The target was peptidyl-tRNA hydrolase from the Asgard group.

Target sequence: MDLEEIITLELKQVLILRKDLKMSKGKAAAQASHAAVSAAIKMMRQNPALFNKWWNGGQMKVVLAVESETQLEEIESRIRRSGVFVAKINDAGRTQLPPGTTTALGIGPHNQLEIEKITSTLKLY

Starting nanobody, numbered sequentially along the chain: QVQLQESGGGLVQAGSSLRLACAATGSDKKYHVMGWYRQAPGKQRGMVAIISSQGFRVYADSVKGRFTISRDNAKNTVYLQMNSLKPEDTATYYCHAFLRKYVGGEVIESDYWGQGTQVTVSS

Backbone model:
């Protein structure tokens, strides 16, 4: 195993929140948590080896922001085309948003560099 | 400017231990991979041990069970504990730090080498 191979082993989970919705700190934390748990459970079932590496490796996460539903949909589409599972989190009517409004995405855990190719243009939440 | 400062080399008897340390100074960047390579006279530089920021470790077969790599991410420092040293471990040991990341859609790579520290193991 060489330098290039060890780099591909680094994993993270990416959580993306709608900053334009102006959620309270508590609501944003809850939506991010829901996204993290939903994505992690899916990965635990679909790829337990990858999940276990991320889990035992410290469960690295980053929380990023998008400024519109259109931006969120564009990022979601790019991630799905790369073959990576995306958990979509909708608000169940606990706000004045239209029913089914997507508030967050949960991505991975997955290879850090592969996700960054798509998400590196986004700012931290 | 980034500098890698190695320490801990020396001359020891076979069966002894040494601990190498390497600190990356001049940058607060978190390197993806840090590690140690070695080169004996007349040989190519080869990987000894490398460690990712998330704690994945890789060892050369010749040092497994004898050497342990560790790192302190906050100090940008990597360590190599070398136990049960053998004459064939004699080499110049080089510290290496590597980062690859995407920023604004563009890849950035940083690749730095130390000047080396001599480890000599006498029989």

Every structure and outcome here was computed, and none came from a measurement.

## Round 1: p.Lys101Arg

Lys101, in the binder's CDR3, only grazed target Leu113 and Glu116. Arginine left predicted binding essentially unchanged and was not kept. It lay against Glu116 and formed a salt bridge with it, but also approached target Lys12, whose like charge may have offset the gain.

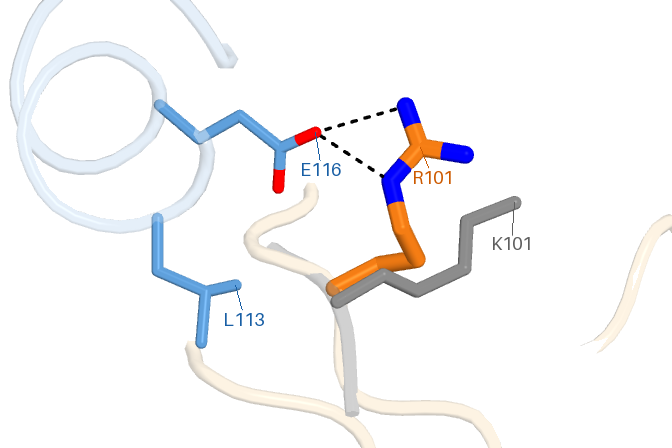
The p.Lys101Arg change, with the old side chain in gray, the new one in orange, and target Leu113 and Glu116 in blue. Dashes in these pictures mark polar contacts in a single prediction; the description keeps to bonds found in a majority of the models.

## Round 2: p.Phe56Arg + p.Lys101Arg

Phe56 in CDR2 rested on target Ile6 and Leu9, while binder Lys101 brushed target Leu113 and Glu116. The calculation strongly disfavored the pair and found no reliable binding pose. Since p.Lys101Arg alone had been neutral, suspicion fell on trading an aromatic ring for a charge beside two hydrophobic residues.

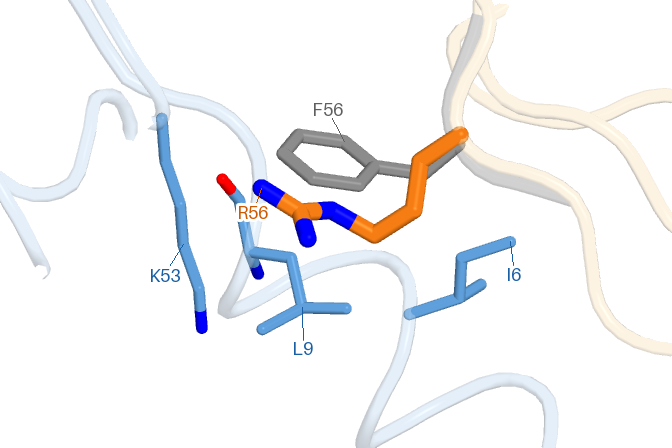
The p.Phe56Arg change, overlaid on the earlier pose, with target Ile6, Leu9 and Lys53.

## Round 3: p.Val33Ala

Val33 in CDR1 sat against Leu3 and Ile6 of the target's N-terminal helix. Alanine was predicted to impair binding severely. The complex could not be modelled with confidence, perhaps because removing two methyl groups left a hydrophobic contact underfilled.

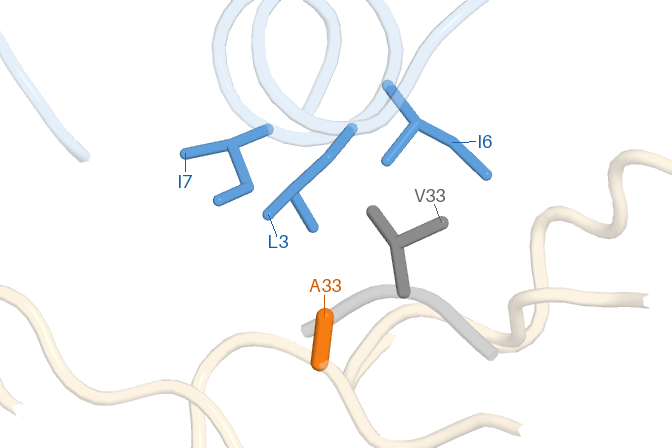
The p.Val33Ala change beside target Leu3, Ile6 and Ile7.

## Round 4: p.Gln54Ser

Gln54 in CDR2 lay against target Glu10 and Leu11, hydrogen-bonding to the Leu11 backbone and, through its own backbone, to Glu10. Serine was heavily disfavored by the calculation, and no dependable pose emerged. Although also polar, it was probably too short to reach Leu11.

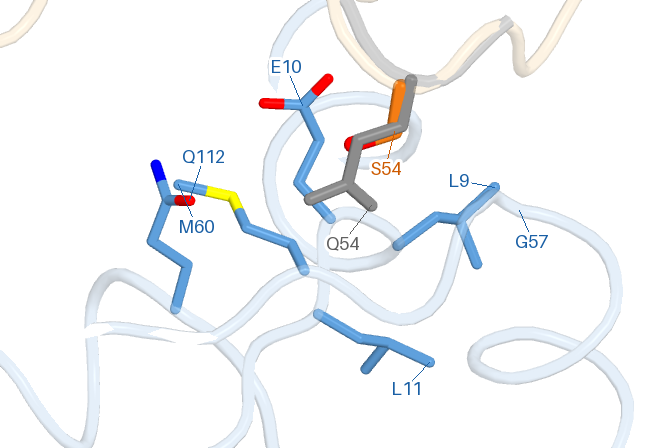
The p.Gln54Ser change, placed on the earlier pose, near target Leu9, Glu10 and Leu11.

## Round 5: p.Ile50Glu + p.Ile51Leu

In CDR2, Ile50 leaned on target Ile6, which binder Ile51 scarcely reached. Together the changes were predicted to impair binding greatly, leaving the binder's placement uncertain. A carboxylate against a hydrophobic side chain was a plausible cause, but neither change was tested alone.

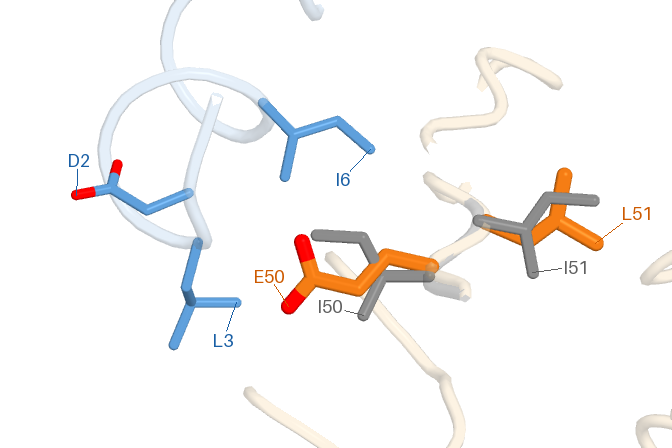
The p.Ile50Glu + p.Ile51Leu changes, overlaid on the earlier pose, with target Asp2, Leu3 and Ile6.

## Round 6: p.Phe98Gln

Phe98 in CDR3 covered target Leu3 and Ile7. The calculation strongly disfavored glutamine, so the starting nanobody remained the best design so far. No trustworthy pose was obtained; a flexible polar amide presumably made a poor substitute for the ring on this nonpolar helix face.

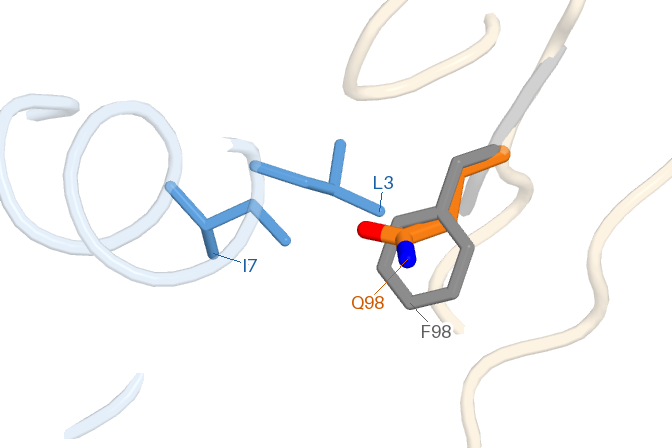
The p.Phe98Gln change, placed on the earlier pose, with target Leu3 and Ile7.

## Round 7: p.Val107Leu

Val107 in CDR3 had no consistent contact with the target. Leucine was predicted to improve binding and was carried forward. The longer side chain just reached target Leu113 and may have extended the hydrophobic contact there, although so light a touch hardly explained the gain.

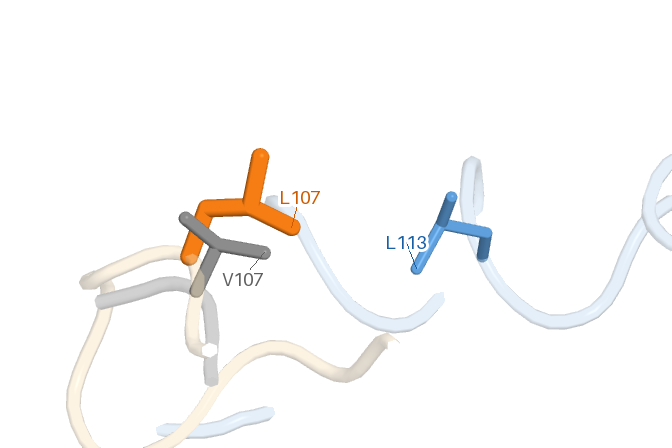
The p.Val107Leu change beside target Leu113.

## Round 8: p.Tyr102Asn

Tyr102 in CDR3 lay along target Leu113, Glu116 and Lys117, with its backbone hydrogen-bonded to Glu116. Relative to the best design so far, asparagine was predicted to impair binding severely. Its contacts could not be assigned reliably, but the small amide probably could not cover this C-terminal helix as the ring had.

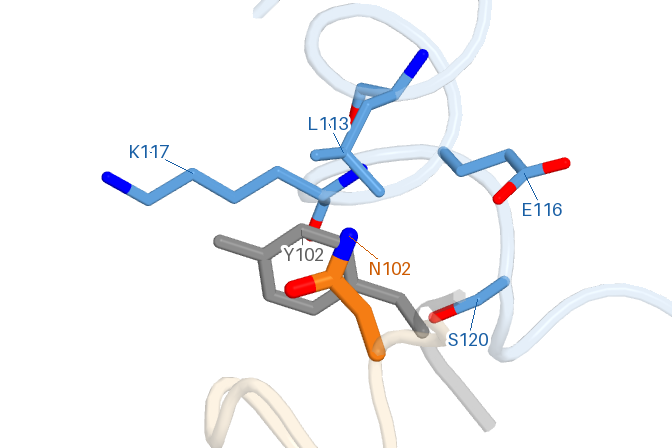
The p.Tyr102Asn change, overlaid on the earlier pose, with target Leu113, Glu116, Lys117 and Ser120.

## Round 9: p.Lys101Arg

With Leu107 now in the binder, Lys101 still skimmed target Leu113 and Glu116. Arginine was neither favored nor disfavored by the calculation, and lysine stayed. The salt bridge to Glu116 again came with a possible repulsion from target Lys12, and binder Ser53 lost its backbone hydrogen bond to target Glu10.

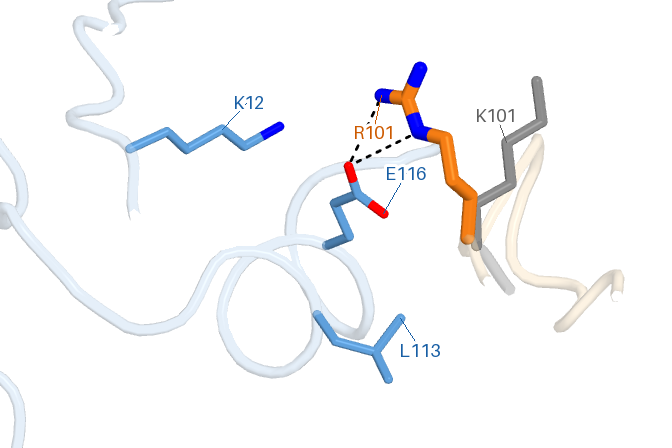
The p.Lys101Arg change among target Lys12, Leu113 and Glu116.

## Round 10: p.His32Asn

His32 in CDR1 formed a hydrogen bond with target Gln112. The calculation favored asparagine, which joined Leu107 in the best design so far. Asn32 bonded to target Glu10 instead. An amide donating to a carboxylate may have made a better pairing, reinforcing a site already held by CDR2.

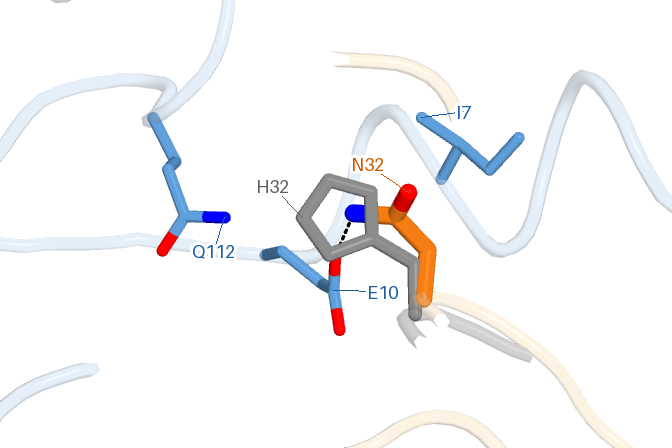
The p.His32Asn change with target Ile7, Glu10 and Gln112.

## Round 11: p.Tyr102Trp + p.Asp111His

In CDR3, Tyr102 covered target Leu113, Glu116 and Lys117, whereas binder Asp111 had no lasting target contact. Predicted binding was about the same with the pair, which was set aside. Trp102 preserved the tyrosine's contacts and added a hydrogen bond to the Leu113 backbone, while His111 grazed target Leu3. Position 102 seemed to tolerate another large aromatic residue, though opposing effects of the two changes could not be excluded.

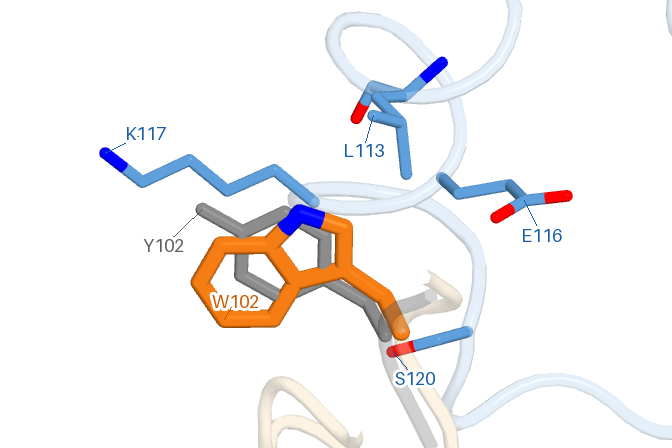
The p.Tyr102Trp change with target Leu113, Glu116, Lys117 and Ser120.

## Round 12: p.Ile50Tyr + p.Arg100Asn

Ile50 in CDR2 contacted target Ile6, and Arg100 in CDR3 formed a salt bridge with target Glu4 while resting on Leu113. The combination was strongly disfavored by the calculation, with no credible pose. Crowding by tyrosine, loss of the salt bridge, or both could have been responsible.

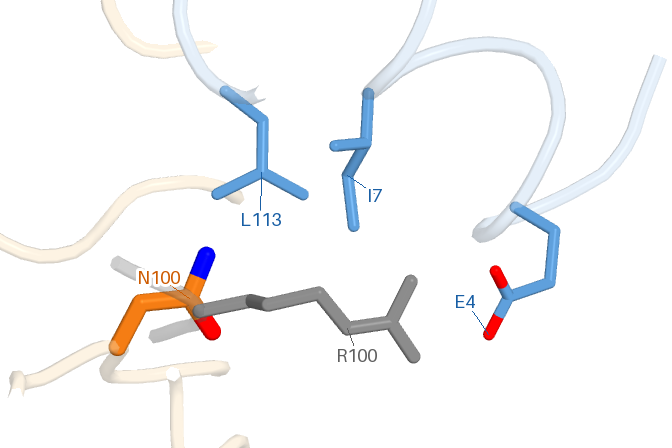
The p.Arg100Asn change, placed on the earlier pose, with target Glu4, Ile7 and Leu113.

## Round 13: p.Val58Ala + p.Lys101Arg

Val58 in CDR2 sat against target Met1, and Lys101 in CDR3 lightly touched target Leu113 and Glu116. The pair was predicted to improve binding, and both changes were kept.

Ala58 retained the Met1 contact. Arg101 formed its salt bridge to Glu116 and now also lay against target Gln112, though still near Lys12. Elsewhere, binder Asn32 settled against target Glu10, and binder Ile50 against target Asp2. A smaller residue at 58 may have allowed closer seating, but alanine was never tested alone, nor arginine alone after p.His32Asn, so neither could take the credit.

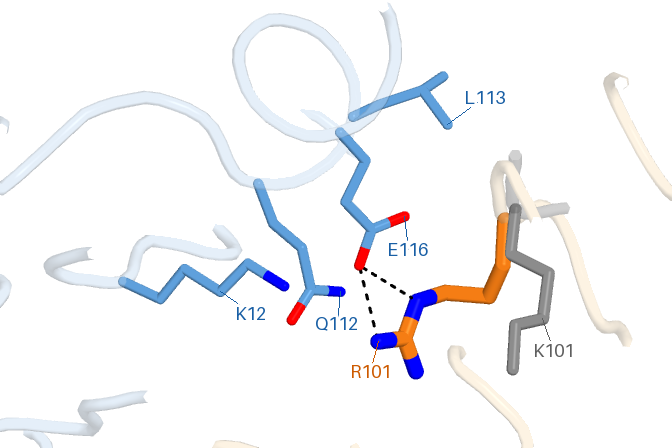
The p.Lys101Arg change with target Lys12, Gln112, Leu113 and Glu116.

## Round 14: p.Phe56Arg

Binder Phe56 still rested on target Ile6 and Leu9. Arginine, this time introduced alone, was predicted to impair binding and was dropped. It maintained both contacts and reached target Lys53. Its slender chain probably covered the hydrophobic pair less well than a ring, and the nearby lysine offered no complementary charge.

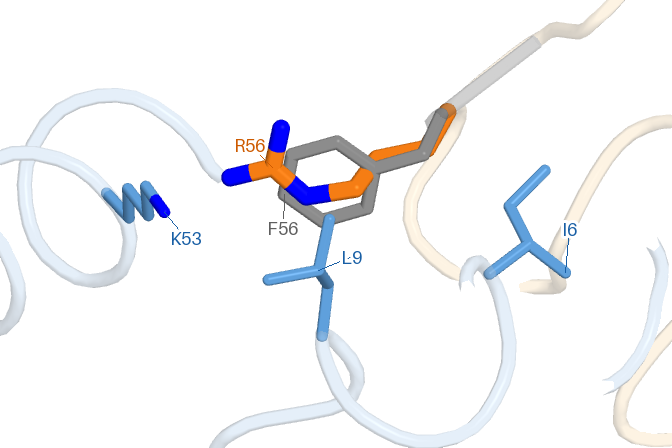
The p.Phe56Arg change beside target Ile6, Leu9 and Lys53.

## Round 15: p.Lys29Tyr

Lys29 in CDR1 made no persistent contact with the target. The calculation was indifferent to tyrosine, so lysine was retained. Tyr29 did not engage the target either, consistent with a position outside the interface.

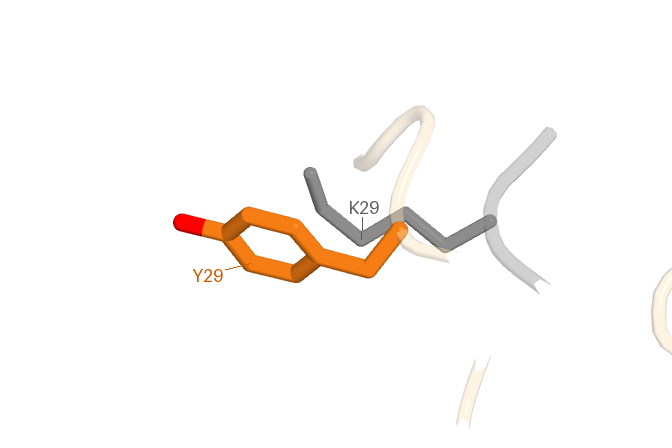
The p.Lys29Tyr change, with no target residue near enough to be drawn.

## Round 16: p.Val33Ala

In the best design so far, Val33 contacted target Leu3, Ile6 and Ile7. Alanine was disfavored by the calculation, and valine stayed. Ala33 lost Ile6 and only brushed the other two. Binder Asn32 picked up target Ile7, and binder Ile50 shifted from target Asp2 to Leu3, but these adjustments apparently could not replace the missing bulk.

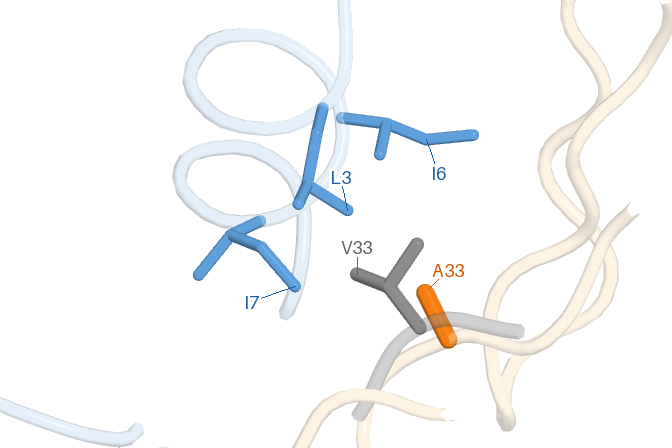
The p.Val33Ala change with target Leu3, Ile6 and Ile7.

## Round 17: p.Ala58Leu

Ala58 in CDR2 lay against target Met1. Leucine was predicted to impair binding and was not adopted. It contacted target Asp2 instead, while binder Ile50 lost its own contact with Asp2. The larger side chain may have disturbed the fit at the target's N-terminus.

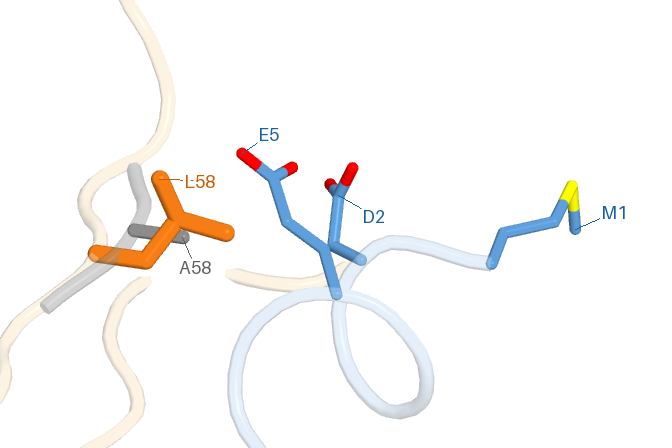
The p.Ala58Leu change with target Met1, Asp2 and Glu5.

## The resulting design

The best design overall carried p.His32Asn + p.Val58Ala + p.Lys101Arg + p.Val107Leu. The calculation strongly favored it over the starting nanobody, and its interface was predicted with moderate confidence.

Final sequence: QVQLQESGGGLVQAGSSLRLACAATGSDKKYNVMGWYRQAPGKQRGMVAIISSQGFRAYADSVKGRFTISRDNAKNTVYLQMNSLKPEDTATYYCHAFLRRYVGGELIESDYWGQGTQVTVSS

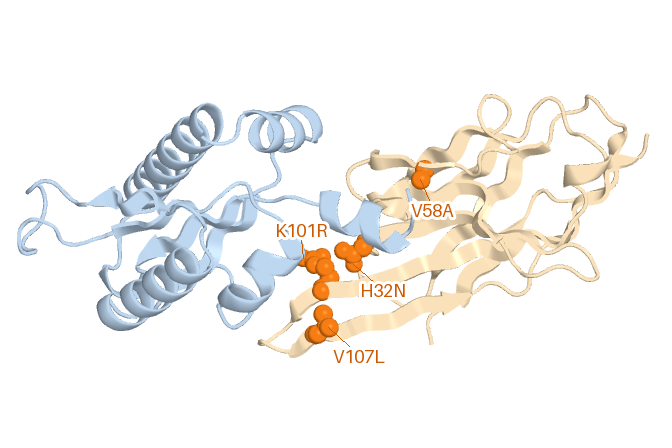
The whole final complex, with the target in pale blue, the binder in pale orange, and side chains that differ from the start as orange spheres.

## What the target wants from a binder

The predictions favored hydrophobic cover for target Leu3, Ile6, Ile7 and Leu9, supplied by branched Val33 and Ile50 and aromatic Phe56 and Phe98 on the binder. At the adjoining target loop they favored hydrogen bonding, with binder Asn32 and Ser53 holding target Glu10, and binder Gln54 long enough to reach the target's Leu11 backbone.

Along the target's C-terminal helix, the favored binder offered a large aromatic residue at 102 and leucine at 107, while the backbones of its Gly104 and Gly105 bonded to target Ser120. Binder Arg100 and Arg101 paired with target Glu4 and Glu116, respectively, although Arg101 was favored only when introduced alongside the small Ala58.

The predictions argued against shrinking binder Val33 or Gln54, replacing the rings at 56, 98 or 102 with the charged or polar residues tried, and placing leucine at 58. Glutamate or tyrosine at 50 and asparagine at 100 also looked best avoided, though that evidence came only from paired changes.